The starting design was a 63-residue minibinder that lay with its first strand paired against a strand of the target, the probable chemoreceptor glutamine deamidase CheD. All structures and binding outcomes described here were computed by a model, not measured.

Target sequence: MHKPDHVIEIFLQPGDFYFGDKDTRIRTLLGSCVSIICWHPIKRIGGMCHYMLPSRGERRGEELDGKYADEAMEMFLREIRAANTKPSEYQVKIFGAGNMFPLGGNGECQRCTPASAYQKESGKCPKVPCRNRETAYHLVQKHGFMLQAEHLGGKGHRQLLFDIWSGDAWMRHVSSSTPLMPLKEVA

Starting binder sequence: DLPGEPGSEWQYVANNKVYRPVFERDPDDPDYRYLTLYDERTGRFVKRYRYRRADAYRLRIDL

Binder residues Q11 and V13 made backbone hydrogen bonds with target M171 and A169, while binder N15 and N16 bonded to the backbone of target Q148. The binder's P3, W10, Y12, P21, F23 and I61 gathered around target W170. Each design below made one mutation in the template, meaning the best binder so far.

The first design changed N to Y at position 16, a loop residue that held target Q148 backbone to backbone. The mutation was predicted to be neutral, and the template stayed. Y16 kept that bond, touched target L147 and Q148, and hydrogen-bonded to the L147 backbone, but these extra contacts apparently added little.

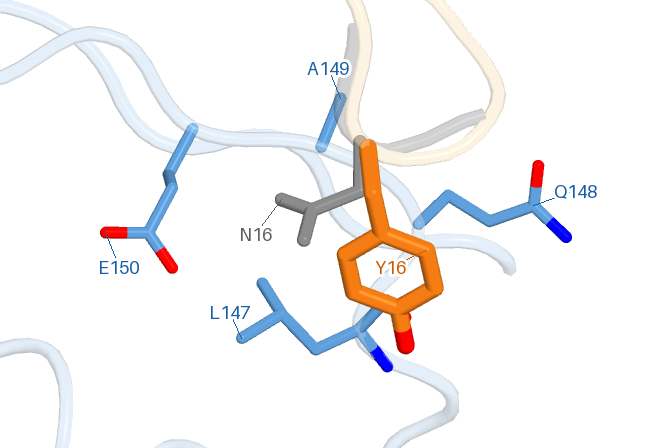
N (gray) to Y (orange) at position 16, with target L147, Q148, A149 and E150 in blue. These views use one predicted model apiece and draw its polar contacts as dashes; the discussion ignores those that don't recur across predictions.

A to I at position 14 replaced a first-strand residue that only grazed target K93, Q148 and A149. Predicted binding was much weaker. The binder could not be placed reliably, possibly because this spot had no room for a branched side chain.

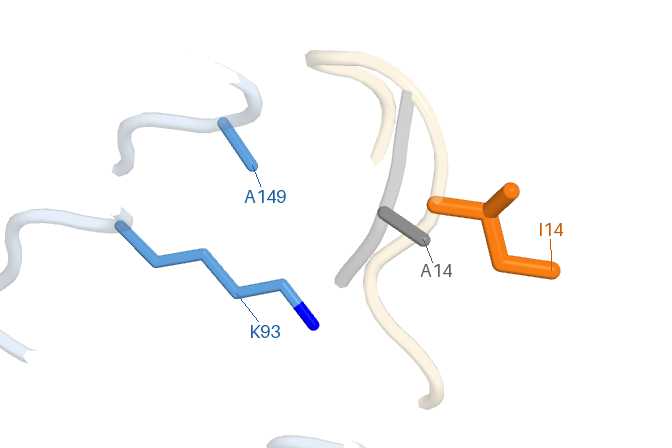
A to I at position 14, with target K93 and A149.

On the same strand, Y to K at position 12 removed a ring that lay against target D168 and W170 and hydrogen-bonded to D168. Predicted affinity fell sharply, and no dependable binding arrangement emerged. Lysine can pair with aspartate, but its charge was probably a poor substitute for aromatic packing.

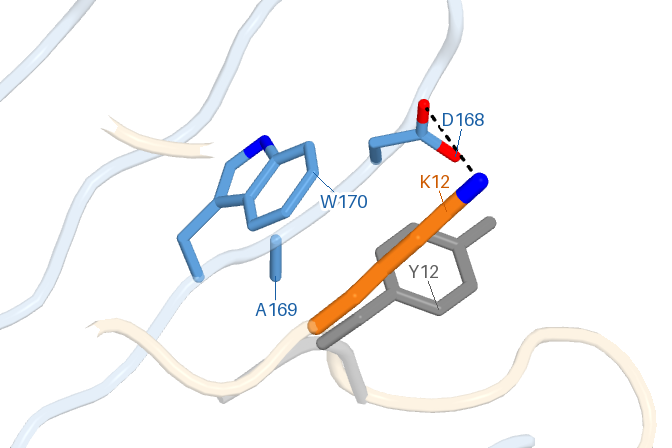
Y to K at position 12, with target D168, A169 and W170.

W to Y at position 10 altered a loop residue resting on target Q159, L161, W170, M171 and R172. Predicted binding was much stronger, and this design became the template. Y10 touched the same residues, but binder E9 took over from D1 in a salt bridge with target R172. Binder E5 and Y57 also reached target M1, while binder P3 and Y57 lost backbone hydrogen bonds. The smaller ring may have let the loop settle more favorably.

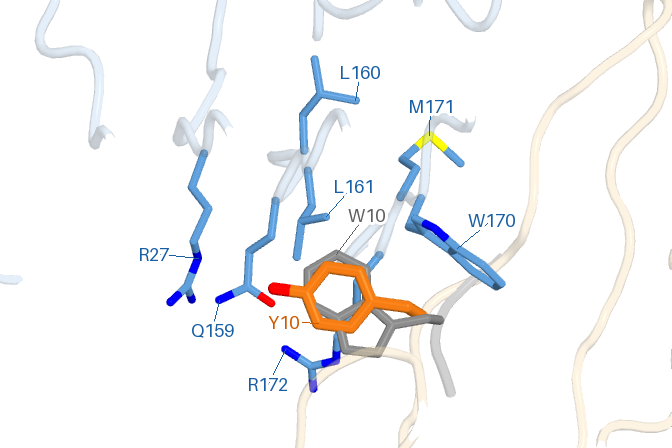
W to Y at position 10, with target R27, Q159, L160, L161, W170, M171 and R172.

E to W at position 9 changed the new salt-bridge partner of target R172. The mutation was predicted to be strongly deleterious. W9 still touched R172, but the binder shifted and lost contacts with target M1 and Q159, suggesting that the charge pair had helped position it.

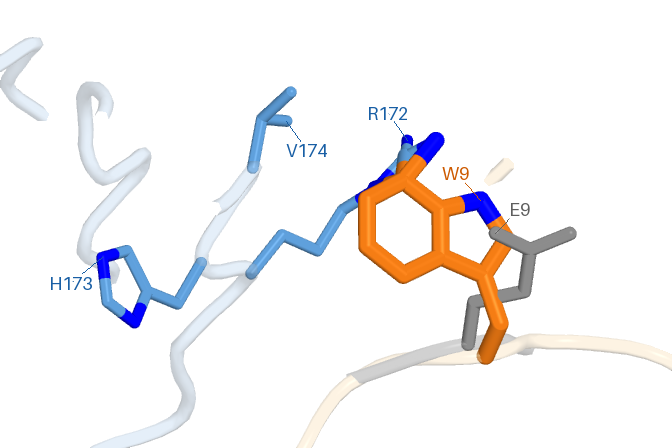
E to W at position 9, with target R172, H173 and V174.

Y to Q at position 12 put an amide where the ring had met target D168 and W170. Predicted affinity was far lower, and the binder's placement was uncertain. Like lysine, glutamine can donate hydrogen bonds but has no aromatic face, which again pointed to the importance of the ring.

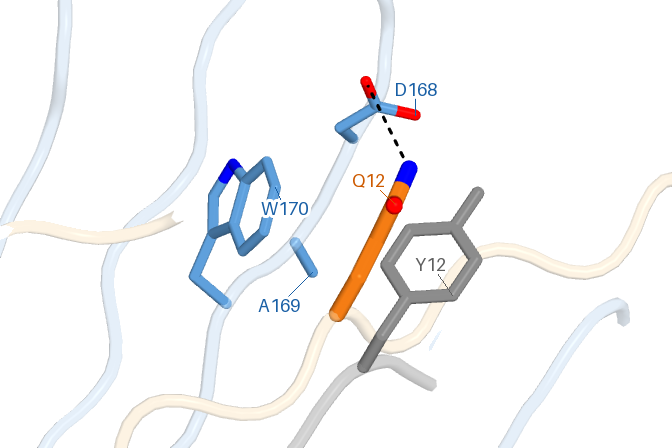
Y to Q at position 12, with target D168, A169 and W170.

V to M at position 13 lengthened a strand residue that sat against target F95 and M171, its backbone bonded to target K93 and A169. Predicted binding was weaker. M13 kept all of this and added packing with target H151 and A169, so the contacts did not explain the loss. Valine's greater preference for strands may have mattered.

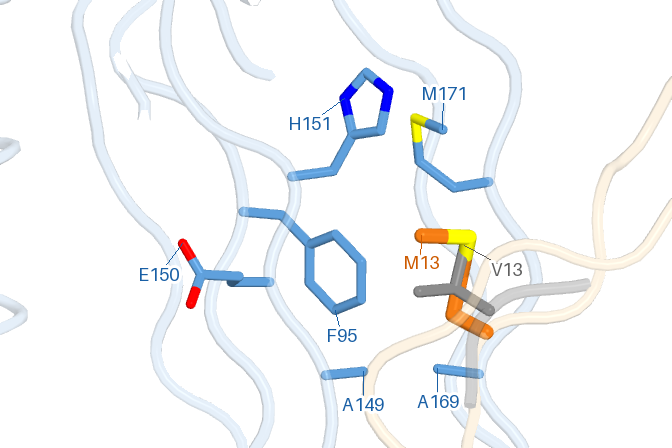
V to M at position 13, with target F95, A149, E150, H151, A169 and M171.

A to G at position 56 removed a methyl group that touched target M1. This was predicted to diminish binding greatly, and the model found no convincing complex. Beyond giving up that contact, glycine may have made the loop too flexible.

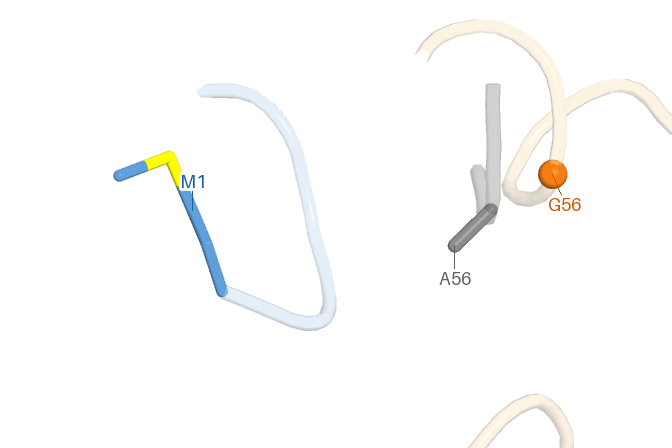
A to G at position 56, with target M1.

R to Y at position 60 replaced a loop residue that touched target S166 and lay near another positive charge, target R44. Predicted affinity fell steeply. With no trustworthy structure, the cause remained unclear, but removing an apparent repulsion was not enough to help.

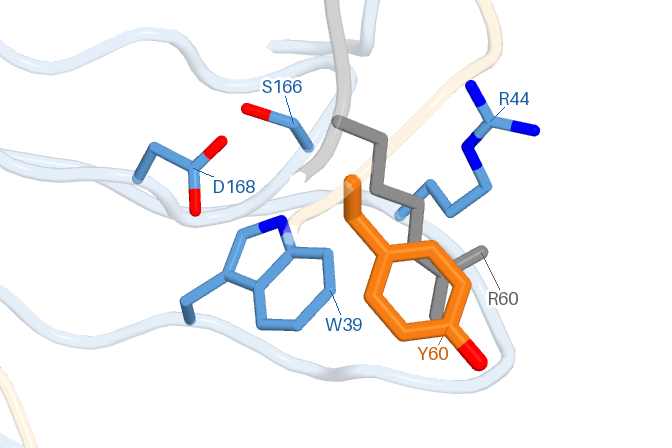
R to Y at position 60, with target W39, R44, S166 and D168.

P to L at position 3 changed a loop residue nestled against target L161 and W170. Predicted affinity rose, and the mutation joined Y10 in the template. L3 kept both contacts and made a backbone hydrogen bond with target M1. Binder Y10 gained a hydrogen bond to target R27 and binder Y57 one to target W165, although some packing with target M1 and Q159 disappeared. Removing proline's backbone constraint plausibly let this end of the chain fit better.

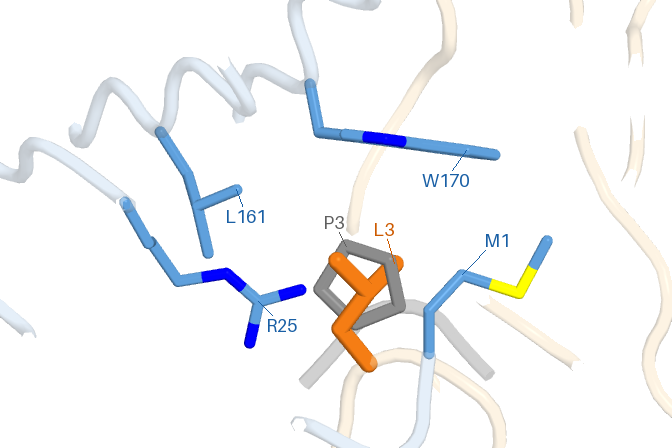
P to L at position 3, with target M1, R25, L161 and W170.

R to Y at position 53 exchanged a loop residue that scarcely reached target H2. The mutation was predicted to be beneficial and was carried into the template. Y53 lay against H2 and hydrogen-bonded to it, probably turning a marginal contact into a useful one.

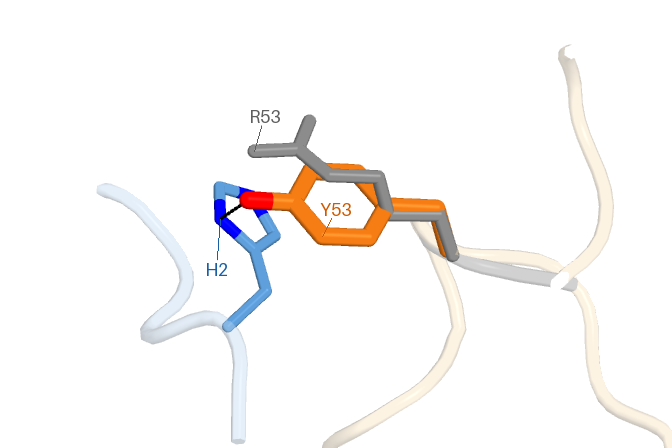
R to Y at position 53, with target H2.

L to F at position 3 enlarged the side chain touching target M1, L161 and W170. Predicted affinity was essentially unchanged, so the template kept leucine. F3 additionally reached target R25 and binder Y10 regained target Q159, but binder Y53 lost its hydrogen bond to target H2. These effects may have cancelled out.

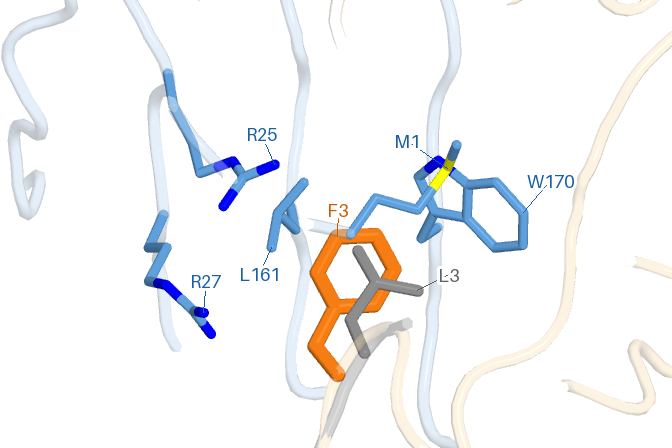
L to F at position 3, with target M1, R25, R27, L161 and W170.

A to L at position 14 revisited the residue in light contact with target K93, Q148 and A149. Predicted binding was far weaker. L14 leaned on Q148, but hydrogen bonds from binder V13, N16 and Y53 to target K93, Q148 and H2, respectively, were lost despite new contacts elsewhere. As with isoleucine, bulk here seemed to crowd the interface.

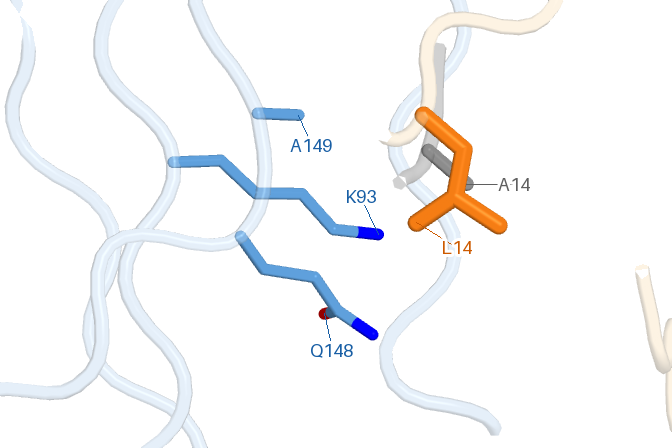
A to L at position 14, with target K93, Q148 and A149.

N to I at position 16 altered the residue whose backbone paired with target Q148. The mutation was predicted to be severely deleterious, leaving the binder without a well-defined position. Since tyrosine had been tolerated, size was an unlikely cause. Isoleucine's branching next to the backbone may instead have disfavored the shape of this loop.

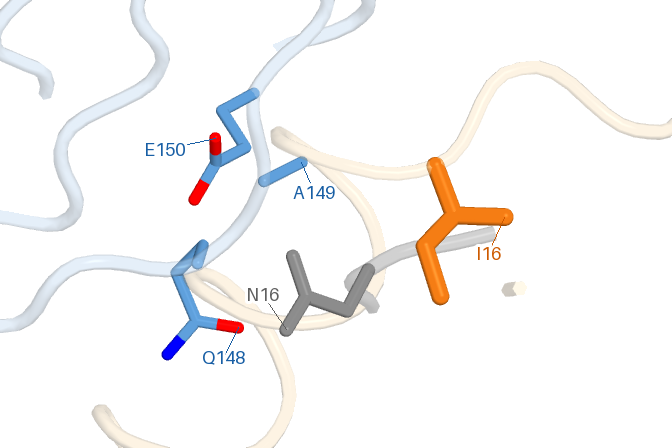
N to I at position 16, overlaid on the template's pose, with target Q148, A149 and E150.

L to F at position 59 swapped a loop side chain lying against target M1. Predicted binding held about steady, and the mutation was not adopted. F59 touched the same residue, with small rearrangements elsewhere, so either hydrophobic group appeared to serve.

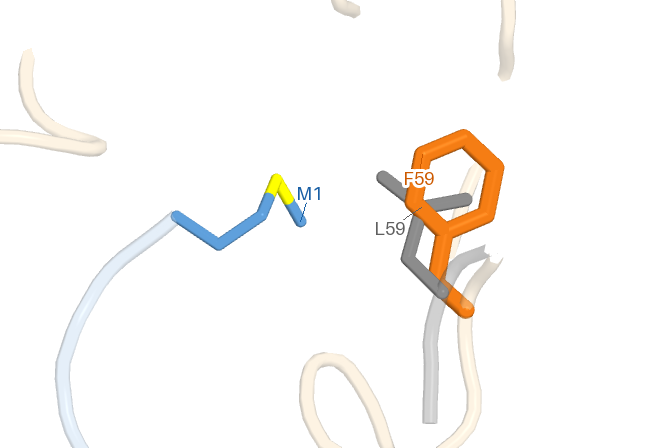
L to F at position 59, with target M1.

The best design combined W to Y at position 10, P to L at position 3 and R to Y at position 53. Its predicted affinity was much higher than that of the starting design, and its interface was modelled with confidence.

Final binder sequence: DLLGEPGSEYQYVANNKVYRPVFERDPDDPDYRYLTLYDERTGRFVKRYRYRYADAYRLRIDL

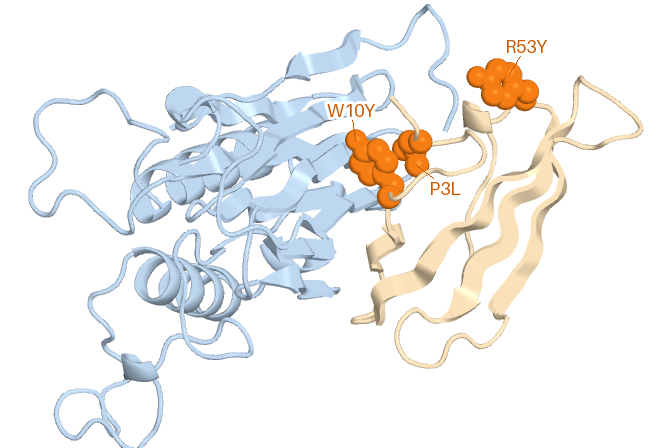
The final complex, with the target in pale blue, the binder in pale orange and the side chains that differ from the start as orange spheres.

Against this target, the predictions favored a binder strand paired with target A169 and M171, with hydrophobic side chains surrounding target W170. On that strand they preferred an aromatic Y12, V over M at position 13 and a small A14. In the binder's loops they favored Y over W at position 10, an acidic E9 facing target R172, L or F at positions 3 and 59 beside target M1, and Y53 against target H2. They argued against bulk at position 14, flexible polar replacements for Y12, isoleucine at 16, glycine at 56, and trading the charges of E9 or R60 for the aromatic rings tried there.